The binder covered a surface made mostly of loops, together with one face of a helix, on a YwqK family toxin-antitoxin system antitoxin from Cryomorphaceae. All structures and binding outcomes here were predicted by computer, and none was measured.

Target sequence: MRIFKKITIGMLLLGTFSATAGNYAEANETDGNEIYLDAYLRVTKKKSLASYYCTVDEKSSEGFHVKAYFLSGELKMDGWYADEDMQVEQGLFTYFYQSGQIESVGEYKEGVKVGVWKRFDSYGTEKPEKVYQSLEVMKAIEEAKKLEEKK

Starting binder: MEEISEEEFQRRVRQARERAERSFPEGTELYVRMKIQLLKAQLADYEPEEAAKVVQKIRILEELLRELERE

Backbone model:
Amino acid sequence: MRIFKKITIGMLLLGTFSATAGNYAEANETDGNEIYLDAYLRVTKKKSLASYYCTVDEKSSEGFHVKAYFLSGELKMDGWYADEDMQVEQGLFTYFYQSGQIESVGEYKEGVKVGVWKRFDSYGTEKPEKVYQSLEVMKAIEEAKKLEEKK
Amino acid sequence: MEEISEEEFQRRVRQARERAERSFPEGTELYVRMKIQLLKAQLADYEPEEAAKVVQKIRILEELLRELERE
Repeated sequence: MRIFKKITIGMLLLGTFSATAGNYAEANETDGNEIYLDAYLRVTKKKSLASYYCTVDEKSSEGFHVKAYFLSGELKMDGWYADEDMQVEQGLFTYFYQSGQIESVGEYKEGVKVGVWKRFDSYGTEKPEKVYQSLEVMKAIEEAKKLEEKK
Repeated sequence: MEEISEEEFQRRVRQARERAERSFPEGTELYVRMKIQLLKAQLADYEPEEAAKVVQKIRILEELLRELERE
């Protein structure tokens, strides 16, 4: 009963499952839709070592929409990957505290944080944002350094 | 503690290479070098829970960089 109630509610996405209370245990375990993650958000085969679990939904041929949850059922992360192995973050990511409040939100490109990242404490108070340079900008800076070197 | 086998590590290096070459065919080595620099610079901002994953990405990219430098 530990996380069943919350997970069942959160997993009622398609409306194809017959019973609401049993959908998680019956459908998702059998289908292998859930992937378990350790405390470092790395895939683990051992459920006993898991701190989170996630679902992966392939959208429109080029992206994988991933939602990760605390084992108790609350949403931890909603994000996008370019690959099914979840090695390359690509797009909008939102992280949550277990309370459901947003912890941070921003964008990844090619597995690297880019642009403005909004951050909040666990009370919902905004923390100083972080701004990350893109790979294209870093490439341009490095090329400019090489030109200066030639002078 | 490293959780992936040498086989899986090399598979990820190969995948990273294919992606880098597809994405930046005219500057693959520079792209990989810059990506490593960005990830290392960002590492101090990651929560401990995420830092191990970033370190693993860096290790994979560093091996890819070594391969590219030998060519």

The binder had three helices. In helix 1, R11, R12, Q15 and R19 met target D85, Q87, V88 and E110. Helix 2 laid L30, Y31, M34, K35, L38 and L39 along a stretch including target V112, L135, M138 and E142. In helix 3, K53 and K57 formed salt bridges with target E89.

The first variant, M1→W with Q15→P, left predicted binding essentially unchanged. At the binder's N-terminus, tryptophan rested against target Y40, whereas methionine had only grazed R42. Proline in helix 1 gave up the hydrogen bond to target D85, and binder R11 lost its salt bridge to that residue. The gain and losses may have offset each other, and neither mutation was kept.

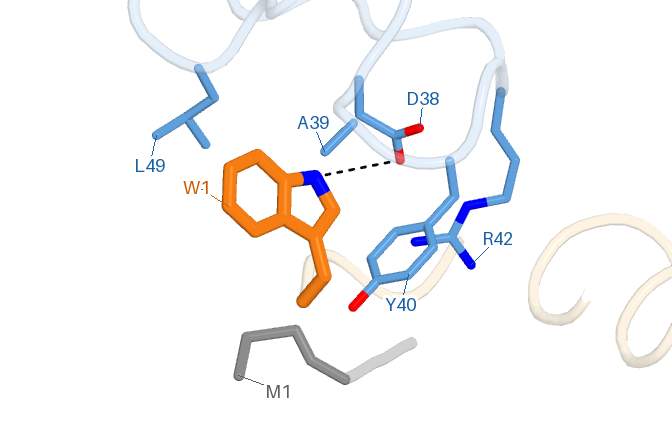
M1→W near target Y40 and R42, with the old binder laid onto the new pose, the old side chain in gray, the new one in orange and target residues in blue. Each close-up shows one of several predicted models, with close polar atoms joined by dashes; the text counts only contacts that most of the models share.

With L39→V and K57→D, predicted affinity fell sharply. The shorter valine in helix 2 hardly reached target V112. Aspartate in helix 3 found a salt bridge with target R42, but lost the lysine's bridge to E89 and its hydrogen bond to the G111 backbone. Placing a negative charge near E89 probably added to the cost.

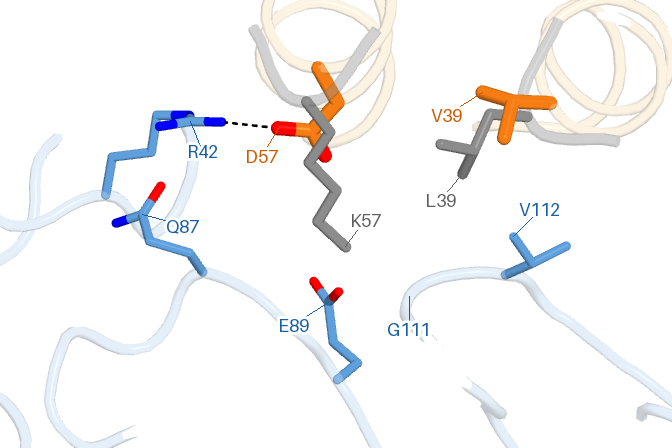
L39→V and K57→D with target R42, E89, G111 and V112.

L38→W and D45→E, both in helix 2, greatly reduced predicted binding, and the complex could not be modelled reliably. Binder L38 had nestled among target V112, L135 and M138, while D45 only brushed K130 and Y132. A tryptophan too bulky for that hydrophobic site was the likelier cause, though it was not tested alone.

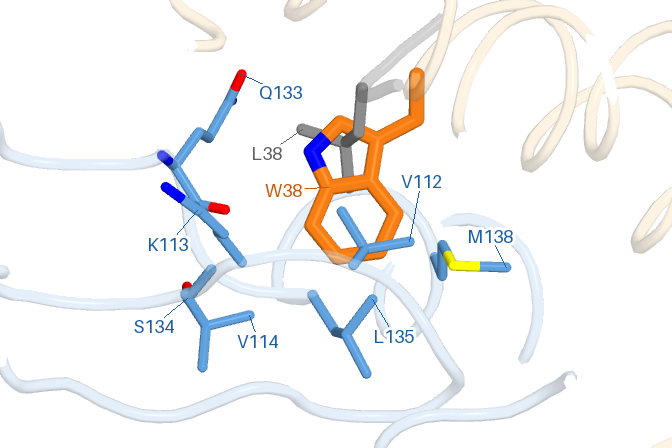
L38→W with target V112, L135 and M138.

Predicted affinity fell with L39→Y and K57→N. Tyrosine kept contact with target V112, lay against G111 and hydrogen-bonded to its backbone. The short, neutral asparagine held on to neither of the lysine's partners, so losing the E89 salt bridge may have outweighed anything tyrosine added.

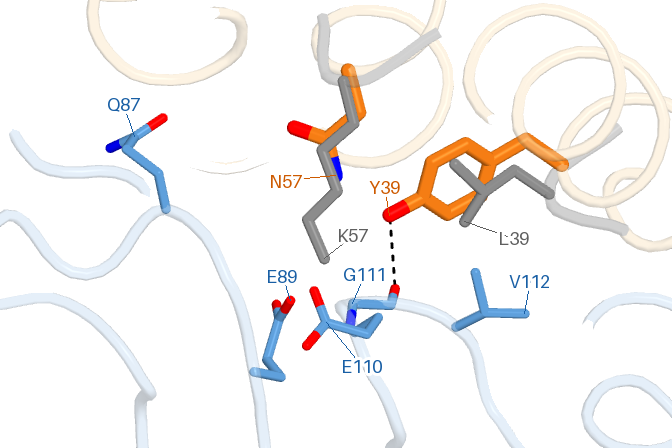
L39→Y and K57→N with target E89, G111 and V112.

E3→N together with K35→R was expected to hurt binding. Neither residue at binder position 3 had a lasting contact with the target. In helix 2, arginine preserved the hydrogen bond to the target E110 backbone but lost the lysine's contacts with V112 and L135, suggesting that nonpolar contact mattered here.

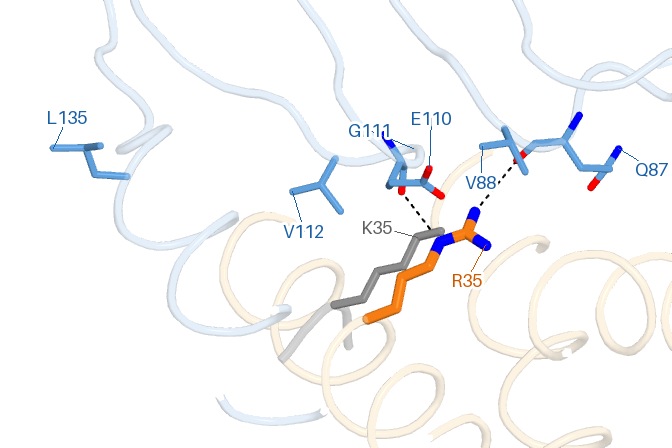
K35→R with target E110, V112 and L135.

The pair L30→I and L39→N reduced predicted binding. Isoleucine in helix 2 lost the leucine's contact with target E142. Asparagine only skimmed target G111 and V112, and binder K35 also came away from V112. A small polar side chain was probably a poor cover for that valine.

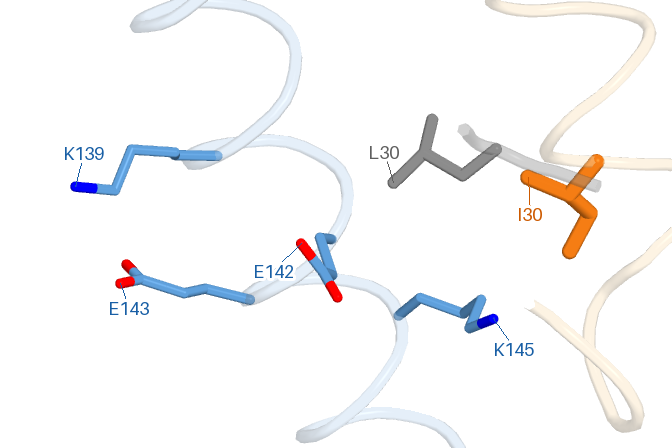
L30→I with target K139, E142 and E143.

E3→Q with Q15→Y made no appreciable difference to predicted affinity. Binder position 3 still had no stable partner. Tyrosine traded the hydrogen bond to target D85 for contact with D83, Q87 and V88, apparently an even exchange. The starting binder remained the best design so far.

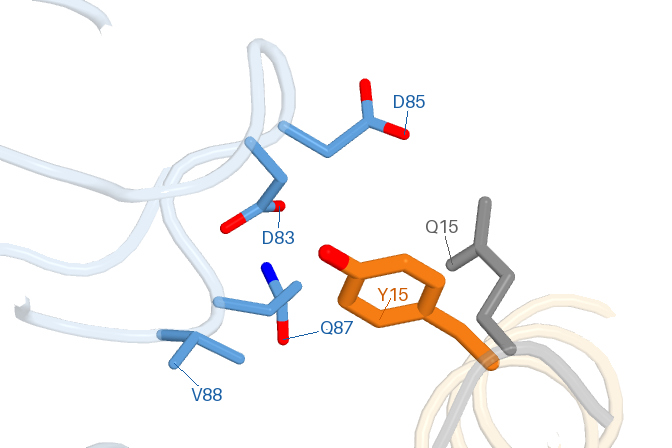
Q15→Y with target D83, D85, Q87 and V88.

A16→L and K35→L improved predicted binding. In helix 1, leucine reached target Q87, which alanine had not, and Q87 took a hydrogen bond from binder Q15 in place of R12. L35 lost the lysine's hydrogen bond and only lightly touched target E110 and V112, so its contacts did not explain the gain. Removing a charge from a partly hydrophobic site may have helped. Both mutations were carried forward in the best design so far.

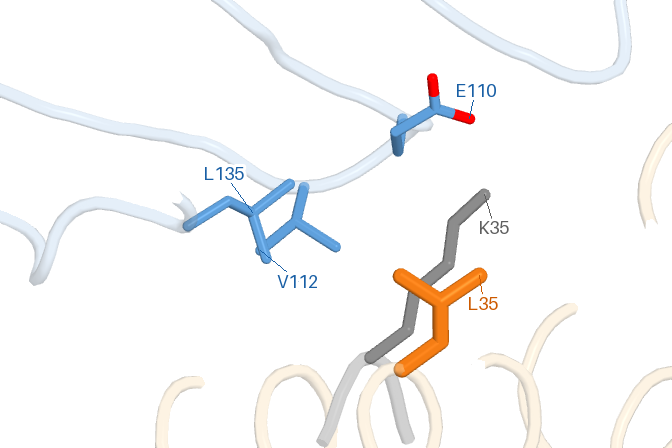
K35→L with target E110, V112 and L135.

Adding M34→Y and L35→F made predicted affinity fall steeply. Binder M34 had no persistent contact in the best design so far, whereas tyrosine met target L135 and K139, and phenylalanine settled against V112. However, binder Y31 lost its hydrogen bond to target E110, and Q15 shifted from D85 and Q87 to D83. Two neighboring rings may have pushed helix 2 out of position.

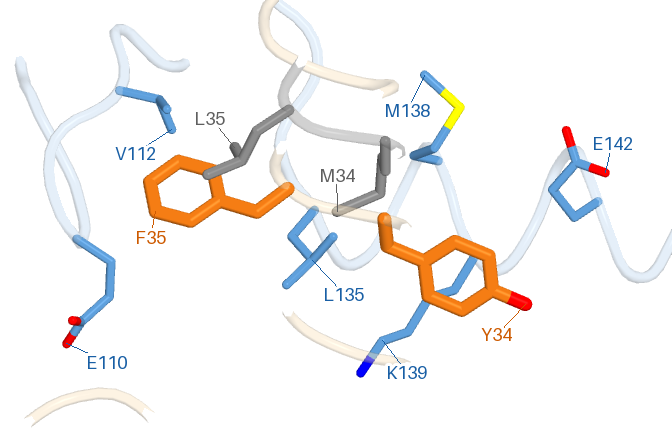
M34→Y and L35→F with target V112, L135 and K139.

Q15→E with K57→E was expected to hurt binding badly, and no dependable arrangement of the complex emerged. Binder Q15 had hydrogen-bonded to target D85 and Q87, and K57 had held E89 and the G111 backbone. Both mutations would bring a negative charge toward an acidic target residue, making repulsion a plausible explanation.

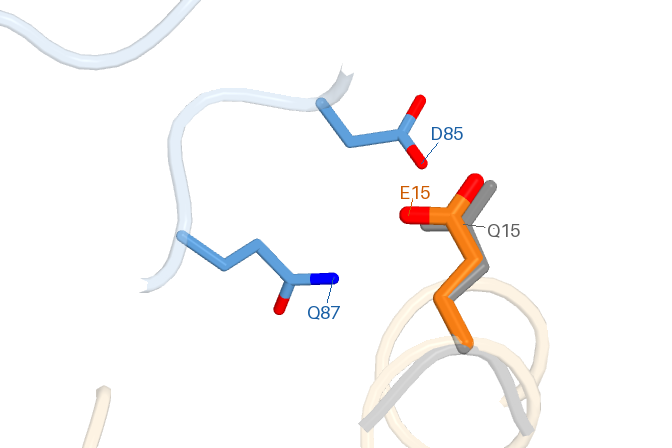
Q15→E near target D85 and Q87, with the variant laid onto the earlier design's pose.

Predicted affinity rose with Q15→R and M34→L. Arginine replaced the glutamine's hydrogen bonds with salt bridges to target E84 and D85, a good charge match for that acidic loop. Leucine lay against target K139 and E142, where methionine had lacked a firm contact. Elsewhere, binder E3 paired with target R42, and R12 regained its hydrogen bond to Q87. Either mutation could have driven the gain, and both joined L16 and L35 in the best design so far.

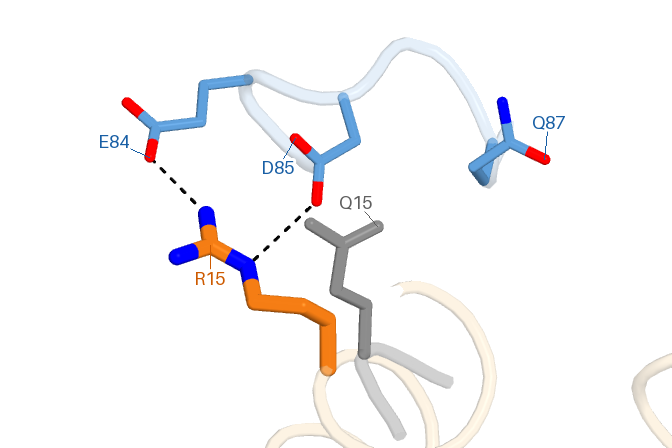
Q15→R with target E84, D85 and Q87.

F24→P and L30→V caused a large drop in predicted binding and left the binder's placement uncertain. The old contacts were too faint to explain this: binder F24, in the loop before helix 2, grazed target E110 and K139, and L30 grazed E143 and K146. Proline and a β-branched valine may instead have disturbed the binder's own fold.

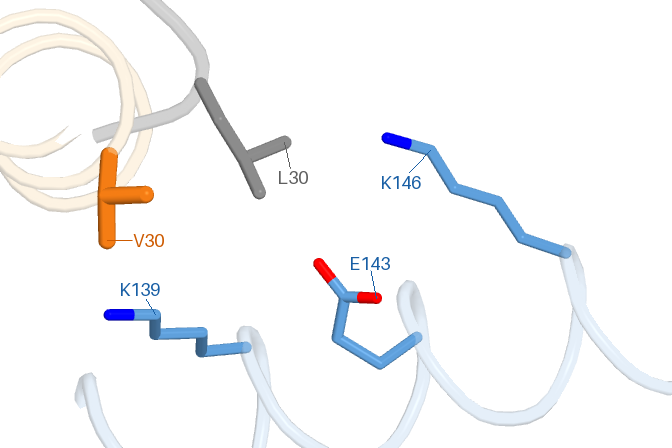
L30→V near target K139, E143 and K146, with the variant laid onto the earlier design's pose.

With E3→I and L35→D, predicted affinity fell heavily, and the model gave no trustworthy complex. Isoleucine could not keep the salt bridge from binder E3 to target R42. L35 by now rested on target L135, so aspartate would put a charge beside hydrophobic residues and near the acidic E110, probably an unfavorable setting.

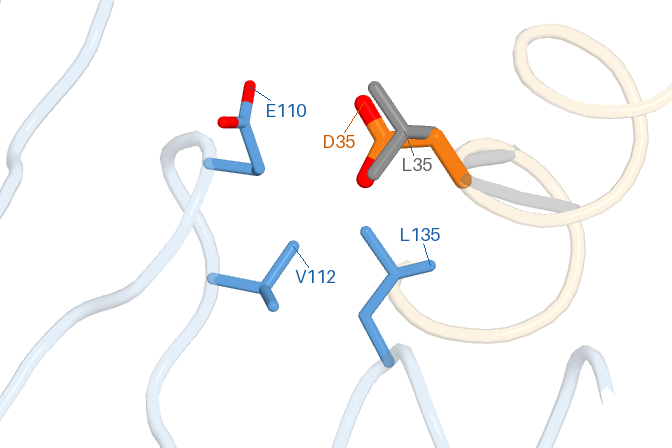
L35→D near target E110, V112 and L135, with the variant laid onto the earlier design's pose.

Predicted binding was much reduced by L16→P and E47→N. Only light contacts vanished at the mutated sites: binder L16 with target Q87 and V88, and the loop residue E47 with R119. But binder E3, R12 and R15 also lost their links to target R42, Q87 and E84, respectively. Proline likely distorted helix 1, which would explain losses beyond its own position.

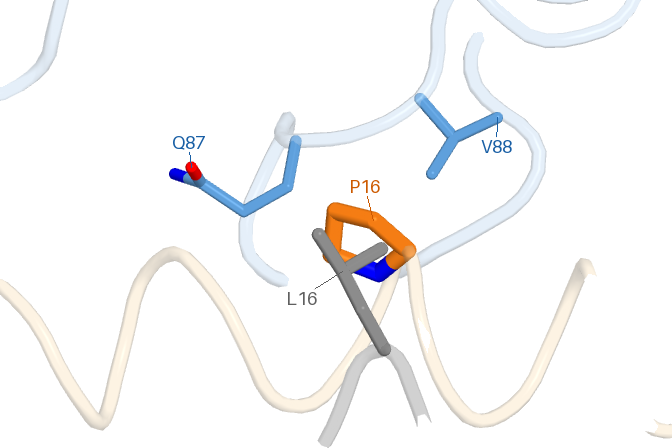
L16→P with target Q87 and V88.

Q42→M with K53→R lowered predicted affinity. Methionine in helix 2 touched target V112 and Y132 but could not make the glutamine's hydrogen bond to the K113 backbone. Arginine in helix 3 kept the E89 salt bridge and added contact with target L41 and a hydrogen bond to the Y40 backbone. Those additions may not have repaid the loss at K113 and that of binder R12's hydrogen bond to Q87.

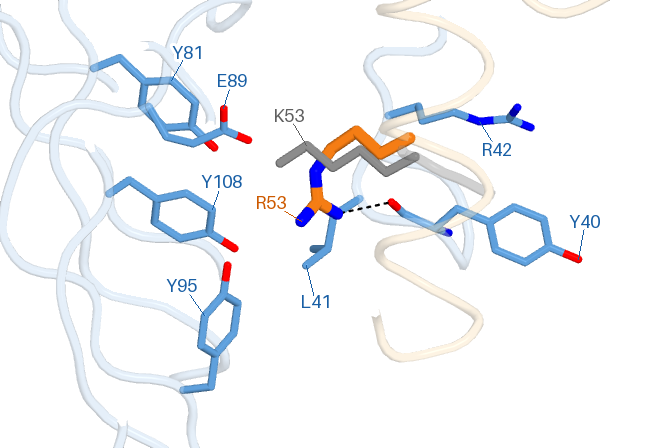
K53→R with target Y40, L41, R42 and E89.

L35→Y and L39→I were expected to hurt binding severely. Isoleucine still touched target V112, and tyrosine extended the leucine's L135 contact to E110 and V112, with a hydrogen bond to the E110 backbone. Binder Y31, however, lost its hold on E110. Its hydrogen bond had also disappeared in the phenylalanine variant, suggesting that a ring at position 35 displaced it.

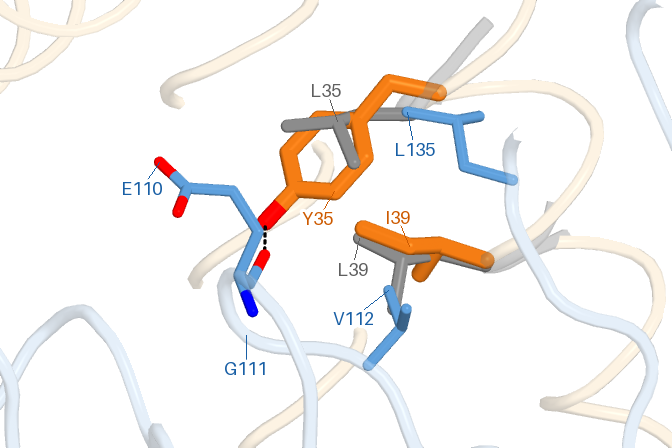
L35→Y and L39→I with target E110, V112 and L135.

The best design overall carried Q15→R, A16→L, M34→L and K35→L. Its predicted binding was far better than that of the starting binder, and its interface was modelled with confidence.

Final binder: MEEISEEEFQRRVRRLRERAERSFPEGTELYVRLLIQLLKAQLADYEPEEAAKVVQKIRILEELLRELERE

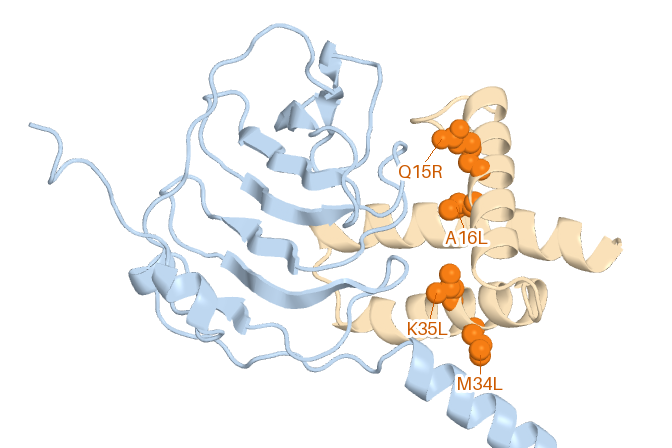
The whole final complex, with the target in pale blue, the binder in pale orange and the side chains that differ from the start as orange spheres.

Because mutations came in pairs, the preferences at single positions remained inferences. The predictions favored a leucine-rich face on binder helix 2, with L35, L38 and L39 covering target V112 and L135, and L34 against K139 and E142. Beside these, they favored keeping hydrogen bonds from binder Y31 to target E110 and from Q42 to the K113 backbone. Positive side chains suited the acidic loops: binder R11 and R15 for target E84 and D85, R19 for E110, and K53 and K57 for E89. Position 15 also tolerated neutral residues, and leucine at 16 accompanied an improvement.

The predictions argued against aromatic rings at binder positions 34, 35 and 38, acids at 15, 35 and 57, proline at 16 or 24, and β-branched residues at 30. Every variant that replaced L39 or K57 fared worse, and added contacts often failed to pay when established hydrogen bonds or salt bridges were lost.